A binder for this acyl-CoA thioester hydrolase from Pseudomonadota faces a mixed surface, where an exposed strand edge and a patch of nonpolar side chains lie among charged residues and open backbone groups. Covering the nonpolar patch means displacing water from its polar neighbours, which then need new partners. All structures here are computed, and each effect comes from comparing predicted interfaces rather than from measurement.

Target sequence: MSETTAPAAPTEPRGDLCIRTLAMPADTNANGDIFGGWLLSQMDVGGGVFAAKVAKSRTVTVAIEAMNFRKAVYVGDLVSVYAHLVRIGRTSMTVRLEAWVVRRREEQPILVTDGNFTYVSIDDDGRPQPIKRDGAITT

The 80-residue starting minibinder: DDDEDFEEEFSEIFDFVLEAYNLLHKKGDYEFRITLESGFRISVQVYSTGSDGSPEYRVDSSDIDEIKSQLEKFVEEELQ

Computed backbone of the complex, before any changes:
Amino acid sequence: MSETTAPAAPTEPRGDLCIRTLAMPADTNANGDIFGGWLLSQMDVGGGVFAAKVAKSRTVTVAIEAMNFRKAVYVGDLVSVYAHLVRIGRTSMTVRLEAWVVRRREEQPILVTDGNFTYVSIDDDGRPQPIKRDGAITT
Amino acid sequence: DDDEDFEEEFSEIFDFVLEAYNLLHKKGDYEFRITLESGFRISVQVYSTGSDGSPEYRVDSSDIDEIKSQLEKFVEEELQ
Repeated sequence: MSETTAPAAPTEPRGDLCIRTLAMPADTNANGDIFGGWLLSQMDVGGGVFAAKVAKSRTVTVAIEAMNFRKAVYVGDLVSVYAHLVRIGRTSMTVRLEAWVVRRREEQPILVTDGNFTYVSIDDDGRPQPIKRDGAITT
Repeated sequence: DDDEDFEEEFSEIFDFVLEAYNLLHKKGDYEFRITLESGFRISVQVYSTGSDGSPEYRVDSSDIDEIKSQLEKFVEEELQ
């Protein structure tokens, strides 16, 4: 068969670097595989930092859409979470998160997981509040 | 406030799904896609990226135990 089946993968991260974490043996299950919950947590923490900067407030995660596990994460991988804004509403925003790893002595980062996370700006009582942009929010 | 209840609610299914992915990834080119709608539905889709683009396997449920059971069966059949 002459058809080529794999489109070119992205060769570099998109968005702002939000968190960089080394995957440690303590982050593994009994089989030595990195916990999915750990990877979720890294992405959500990175996205939360990004969302908090945009909103200038505390935020909470309310949804994850189309999160793809593309490649494995191993102990010793340097995991970097990048974020960019997809949509911003009155109290919420959707952030595209990409988890990229650099393995051992490899120079090129590898996209391992990506997804869309939705965050809501909250006040001190945990209630949704308008998101401030450009230093002042009039809506 | 720094405790994300969302993460705690879904950490278990993420652990299970990634464990399943890691088993299958050693045998072929698979990608897993998960979508979470808090309070209602979890969707897990499995793609074979190294073959003719098939099969696509999908499990949708609000019951984590049902998703685990069906994914476990699928993984066992694929590992054969």

The binder presents two helices and its first strand to the target. Every swap is made in the binder, and each variant is compared with the parent sequence, the best design up to that point.

## Variant 1: D1S, I34V

Binder Asp1 grazes target Arg58, while Ile34, in the first strand, pairs its backbone with target Met67 and rests against Met67 and Phe69. The swaps leave predicted binding essentially unchanged and are not kept. The variant cannot be placed reliably, so this is weak evidence that valine is tolerated.

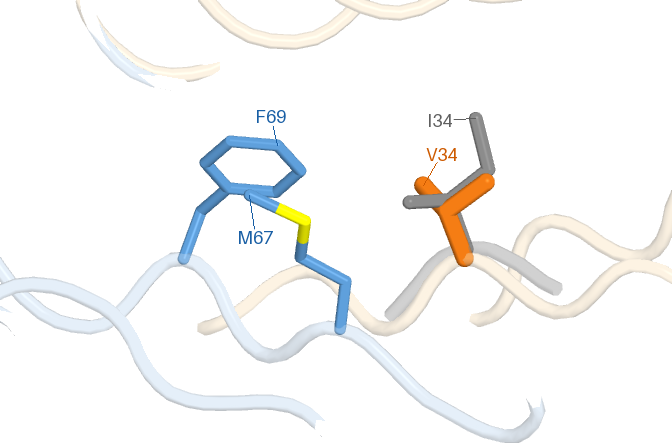
I34V beside target Met67 and Phe69, with the old side chain gray, the new one orange and target residues blue. Here and below, any dashes link polar atoms that lie close in one sampled model; the discussion ignores those that don't recur across predictions.

## Variant 2: D52L

Binder Asp52 sits in a loop with no lasting hold on the target. Leucine here is predicted to weaken binding and is dropped. The variant's placement is uncertain, and contacts do not explain the loss.

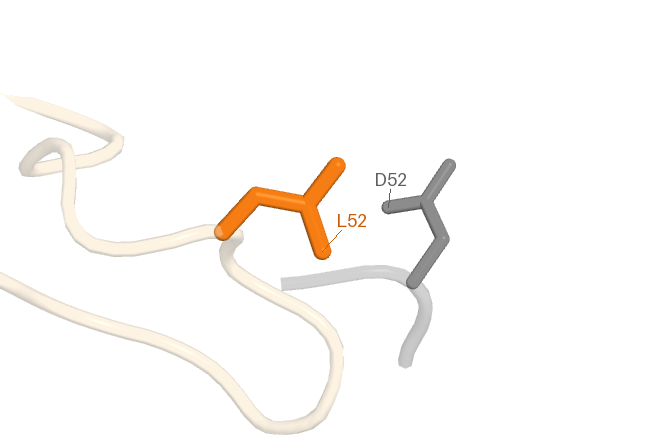
D52L, with the variant laid onto the parent's pose and no target residue near enough to draw.

## Variant 3: F14E, Y21L, L36P, G53E

In the second helix, Phe14 covers target Gly36, Leu40, Ile64, Met67 and Phe69, and Tyr21 lies along target residues 69 to 72, hydrogen-bonding to their backbone. Binder Leu36 pairs with the backbone of target Ile64, while Gly53 is in a loop off the interface.

Together the swaps are predicted to strengthen binding, giving a new parent sequence. The binder settles differently: Glu14 hydrogen-bonds to the backbone of target Leu40, and Leu21 keeps mainly nonpolar contact. Pro36, lacking an amide hydrogen, gives up strand pairing and leans on target Ile64 and Glu65. The new seating may be the benefit, but no single swap can be credited.

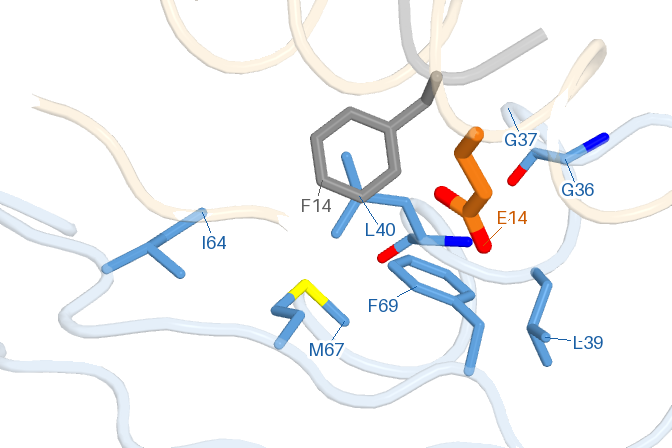
F14E among target Gly36, Leu40, Ile64, Met67 and Phe69.

## Variant 4: F10W, R33F

Phe10, in the first helix, contacts target Ile64 and Met67, and strand residue Arg33 lies against target Ala66. Predicted binding weakens sharply, and the parent stays. No dependable complex emerges; either larger ring system may be hard to accommodate.

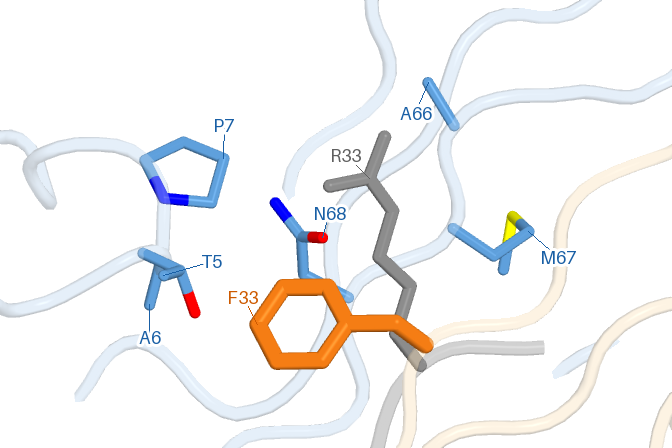
R33F near target Ala66, Met67 and Asn68.

## Variant 5: D3F

Asp3, early in the binder's first helix, makes no consistent target contact. Phenylalanine is predicted to strengthen binding and is carried forward. Its ring lies across target Thr61, Val62, Ala63 and Ile64, probably burying a largely nonpolar stretch that suits a carboxylate poorly.

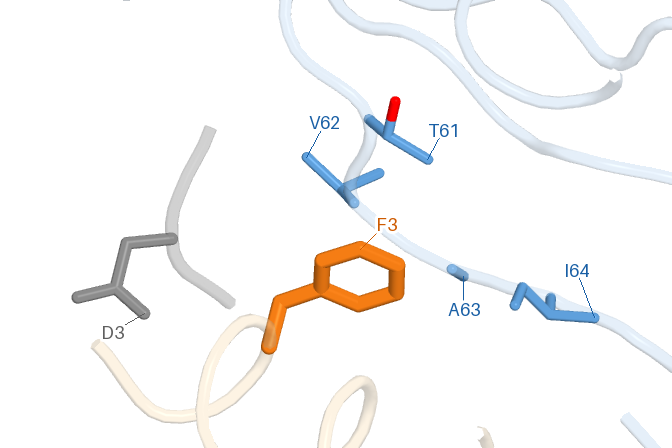
D3F over target Thr61 to Ile64, with the old binder laid onto the new pose.

## Variant 6: L18F

Leu18, in the second helix, touches target Gly36 and Leu39. The swap is predicted to weaken binding and is discarded. The ring additionally reaches target Phe35, Phe69 and Val73, but binder Phe3 loses target Thr61 and Ile64. Extra bulk here seems to cost fit elsewhere.

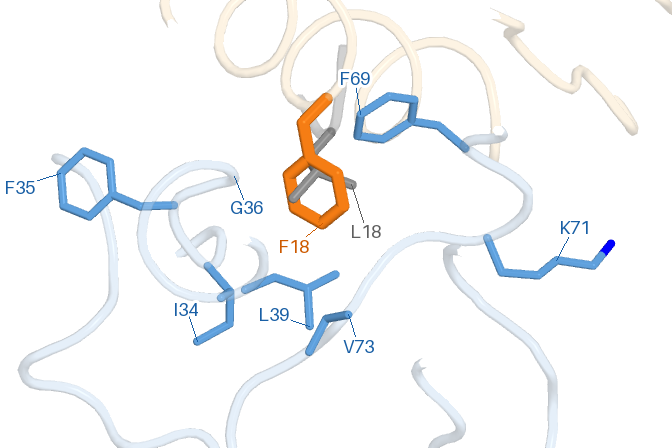
L18F among target Phe35, Gly36, Leu39, Phe69 and Val73.

## Variant 7: L21F, F32I

Binder Leu21 runs along target Phe69 to Ala72, and strand residue Phe32 pairs its backbone with target Phe69. A large weakening of binding is predicted, so neither swap is kept. Both local contacts survive, yet the binder moves and its Phe3 leaves target Thr61, Val62 and Ala63. Either swap could have altered how helix and strand fit together.

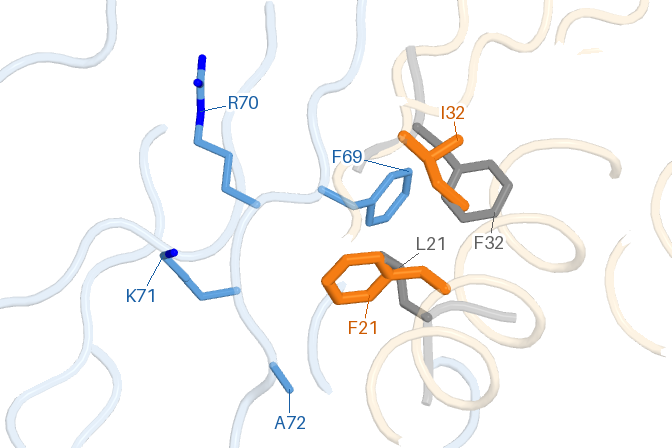
L21F and F32I beside target Phe69 to Ala72, with the old binder laid onto the new pose.

## Variant 8: D15V, E31A

Asp15, in the second helix, hydrogen-bonds to the backbone of target Gly36 and Gly37, and strand residue Glu31 forms a salt bridge with target Arg70. This pair is predicted to weaken binding greatly and is set aside. Valine merely touches Gly36, and alanine only skims Phe69 and Arg70. Losing two polar anchors is the likely cause, in unknown shares.

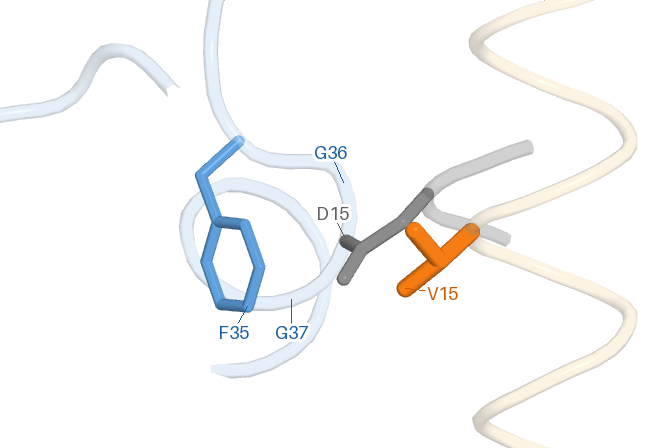
D15V beside target Phe35, Gly36 and Gly37.

## Variant 9: E7M, S11G, L18Q

Glu7, in the first helix, sits near the like charge of target Asp44. Ser11, between the helices, brushes target Gly37, and Leu18 contacts target Gly36 and Leu39.

The combination is predicted to strengthen binding and becomes the parent sequence. Met7 lies against target Leu40, Asp44 and Ile64, Gly11 makes only light contact, and Gln18 hydrogen-bonds to the backbone of target Val73. Relieved repulsion, nonpolar burial and the new hydrogen bond may all contribute.

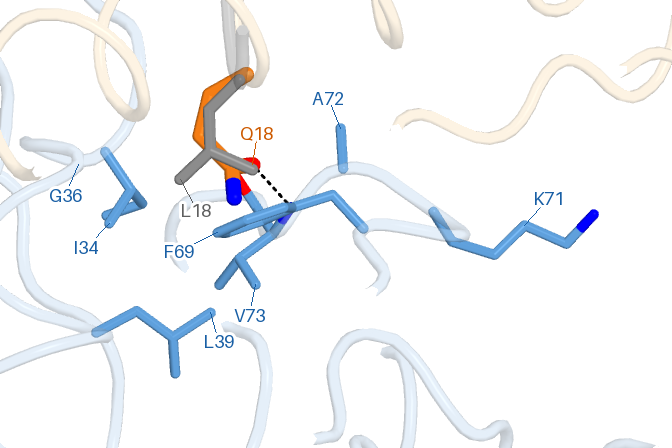
L18Q near target Gly36, Leu39 and Val73.

## Variant 10: H25E, R33K

His25, in the second helix, just reaches target Tyr74, while binder Arg33 contacts target Ala6 and Ala66. Predicted binding stays about level, and the parent is retained. Glu25 hydrogen-bonds to Tyr74, and Lys33 keeps only Ala66. The effects may be small or may cancel.

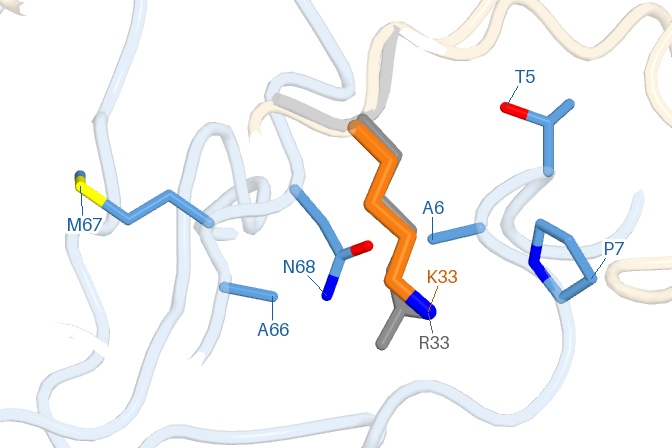
R33K near target Ala6, Ala66 and Asn68.

## Variant 11: P36G, E53A

Binder Pro36 lightly touches target Ile64, Glu65 and Ala66, and loop residue Glu53 has no regular partner on the target. The variant is predicted to weaken binding and goes no further. Glycine retains only faint contact with Ile64, and Ala53 grazes target Thr5. Added backbone flexibility could be responsible, though the contacts say little.

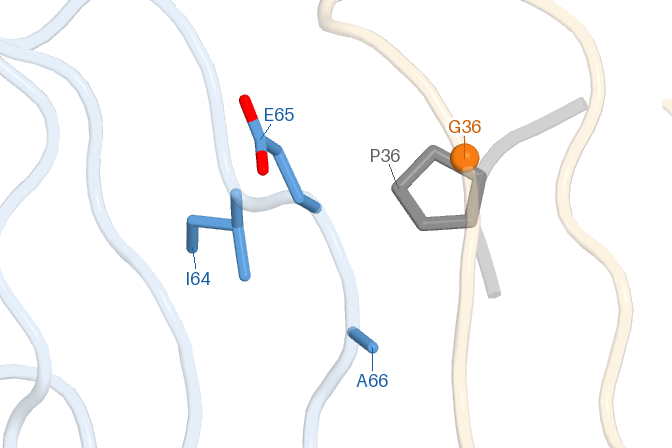
P36G beside target Ile64, Glu65 and Ala66.

## Variant 12: F3I, M7V, D15H, F32H

Binder Phe3 covers target Thr61 to Ile64, and Met7 meets target Leu40, Asp44 and Ile64. Asp15 and Phe32 hydrogen-bond to the backbone of target Gly36 and Phe69, respectively. These swaps are predicted to weaken binding severely, and none is adopted. With no trustworthy pose and four interface positions altered, the loss cannot be apportioned.

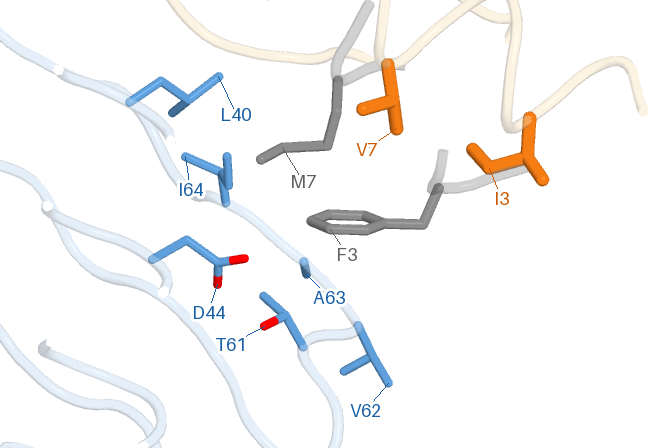
F3I and M7V near target Leu40, Asp44 and Thr61 to Ile64, with the variant laid onto the parent's pose.

## Variant 13: L21W

Binder Leu21 lies against target Phe69, Arg70, Lys71 and Ala72. Tryptophan is predicted to weaken binding markedly and is rejected. The complex is no longer well defined. The starting tyrosine fitted here, so the trouble may be the size of the indole rather than aromaticity itself.

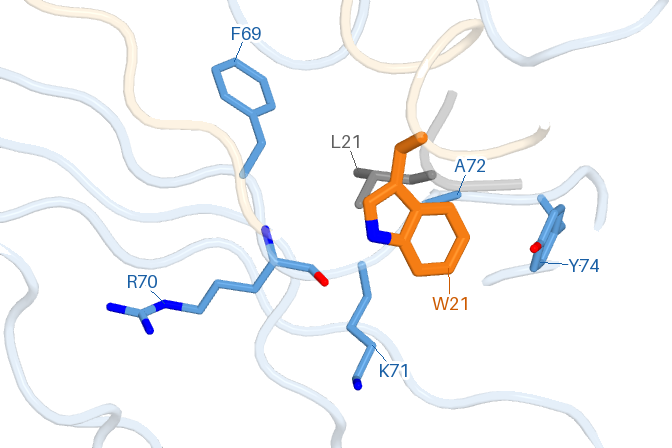
L21W beside target Phe69 to Ala72 and Tyr74.

## Variant 14: E14P, L21M

Binder Glu14 now touches only target Phe69, while Leu21 spans Phe69 to Ala72. The prediction is that binding strengthens, and both swaps enter the parent sequence. Pro14 contacts target Gly36 and Phe69, Met21 meets Phe69, Lys71 and Ala72, and binder Asn22 regains a hydrogen bond to target Asp33. Proline often suits the start of a helix and spares this patch a charge, while flexible methionine may also help.

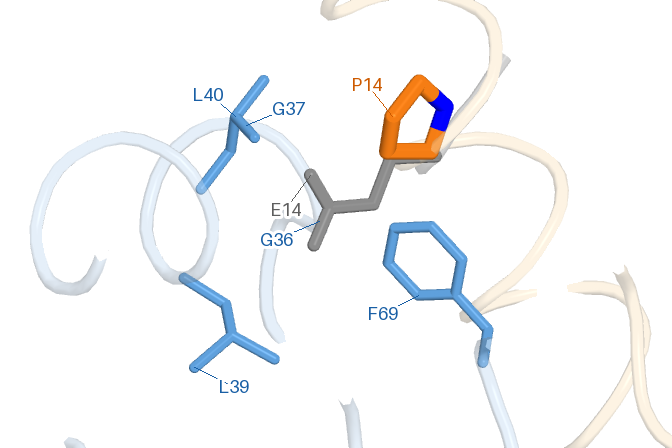
E14P near target Gly36, Leu40 and Phe69.

## Variant 15: Q18F, N22D, E31R

Binder Gln18 hydrogen-bonds to the backbone of target Val73, Asn22 to target Asp33, and Glu31 pairs with target Arg70. Predicted binding weakens steeply, leaving the parent in place. The binder is displaced, with Phe18 now on target Ile64, Asp22 at the backbone of Gly36 and Arg31 brushing Asn68. In the old pose, Asp22 and Arg31 would each face a like charge, which plausibly drives the move.

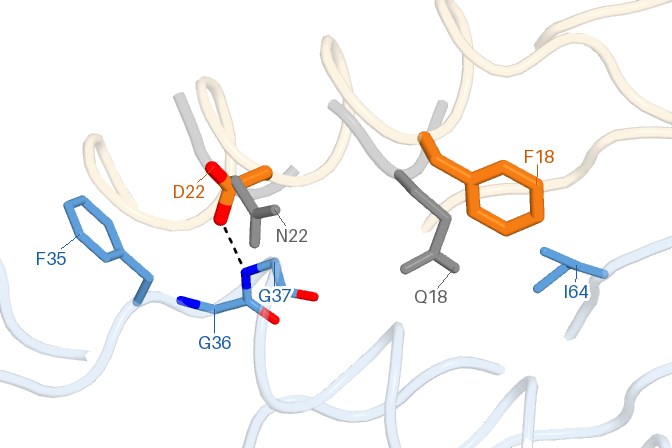
Q18F and N22D near target Phe35, Gly36, Gly37 and Ile64, with the old binder laid onto the new pose.

## Variant 16: P14E, D63S

Binder Pro14 rests on target Gly36 and Phe69, and Asp63 lies in a loop clear of the target. The pair is predicted to weaken binding and is not retained. Glu14 hydrogen-bonds to the backbone of target Leu40, but binder Asp15 loses target Phe35 and its bond to Gly37. Since Ser63 also stays off the interface, the result suggests that proline positions its neighbour better, although it does not isolate that swap.

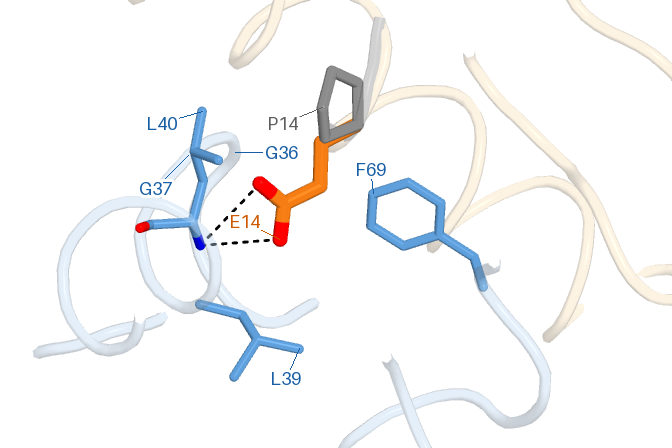
P14E near target Gly36, Gly37, Leu40 and Phe69.

## Variant 17: F3Y, F32E

Binder Phe3 lies over target Thr61 to Ile64, and Phe32 pairs with the backbone of target Phe69. The swaps are predicted to weaken binding substantially and are left behind. No reliable pose is found. A charge replacing the ring at position 32 is a plausible cause, but the added hydroxyl at position 3 cannot be cleared.

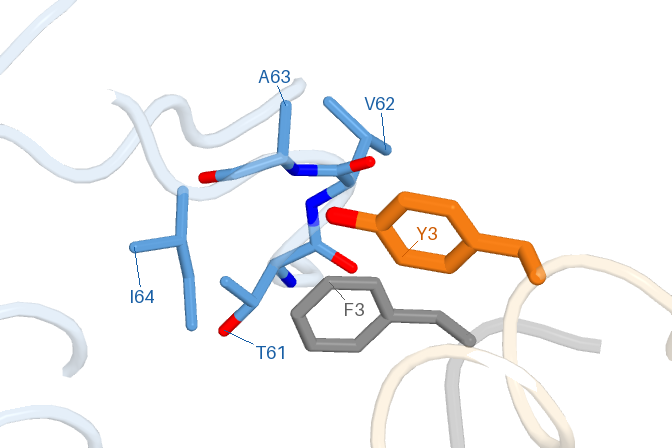
F3Y beside target Thr61 to Ile64, with the variant laid onto the parent's pose.

## Variant 18: F32L

Binder Phe32 meets target Phe69 through backbone hydrogen bonding. Leucine alone is predicted to weaken binding greatly, so the parent stands. The backbone pairing persists, but binder Gln18 loses its bond to target Val73, and Glu19 leaves target Asp33. The ring probably braces the second helix, which would fit the losses in every variant that replaces it.

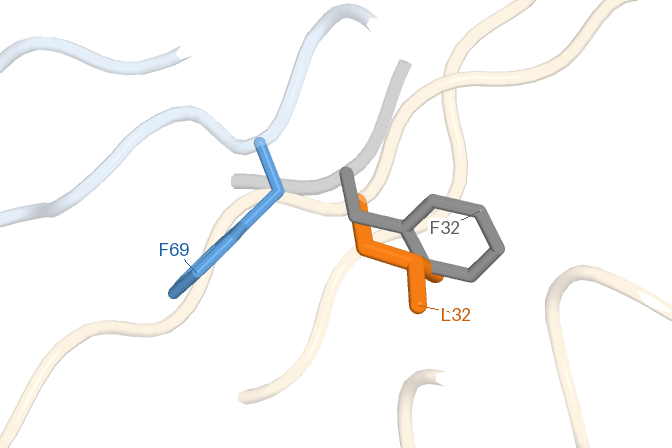
F32L opposite target Phe69.

## Variant 19: F10M, H25E

Binder Phe10 now contacts target Leu40, while His25 has no persistent partner on the target. These swaps are predicted to strengthen binding and are kept. Met10 reaches target Met67, and Glu25 hydrogen-bonds to target Tyr74. Binder Phe3 gains target Leu40 and Ser41, and Met7 gains Gly37, suggesting a closer fit of the first helix. H25E brought no net gain alongside R33K, which hints at a role for methionine without establishing it.

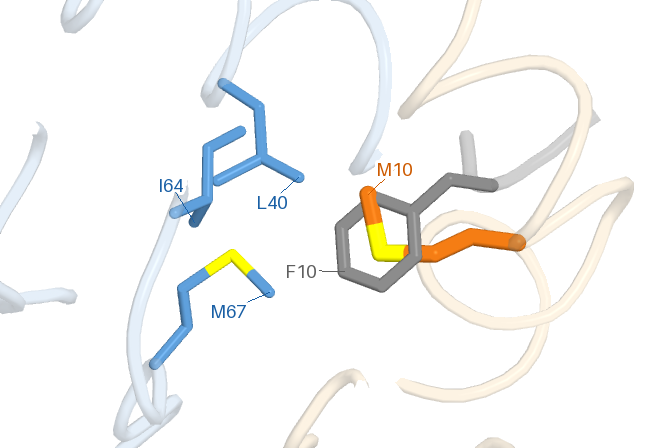
F10M among target Leu40, Ile64 and Met67.

## What the target asks of a binder

Variant 19 is the best design overall, with a confidently modelled interface and predicted binding far stronger than at the start.

Its sequence: DDFEDFMEEMGEIPDFVQEAMNLLEKKGDYEFRITPESGFRISVQVYSTGSDESPEYRVDSSDIDEIKSQLEKFVEEELQ

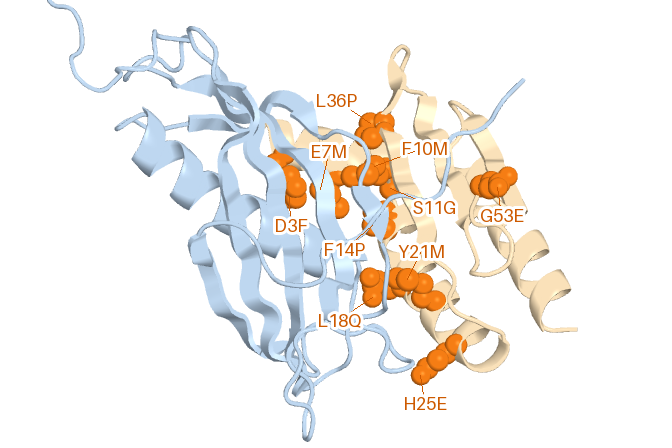
The final complex, with the target pale blue, the binder pale orange and side chains that differ from the start shown as orange spheres.

The predictions favor a nonpolar face on the binder's first helix, with phenylalanine at position 3 covering target Leu40, Thr61 and Ile64. Methionines at 7 and 10 complete this face, though both arrived with other swaps. Along the strand, binder residues 32 and 34 pair with target Phe69 and Met67, and position 32 calls for phenylalanine even though its modelled contact is through the backbone.

In the second helix, the favored pattern is compact proline at 14, flexible methionine at 21 and matched polar groups around them. Binder Asp15 meets the backbone of target Gly36 and Gly37, Gln18 meets that of Val73, and Asn22 and Glu25 reach target Asp33 and Tyr74. On the strand, Glu31 answers target Arg70. Most of these assignments rest on combined swaps.

The clearest things to avoid are phenylalanine at 18, tryptophan at 21 and loss of the ring at 32. Less directly, the predictions argue against removing the acids at 15 and 31, or setting like charges at positions 7, 22 and 31 opposite target Asp44, Asp33 and Arg70.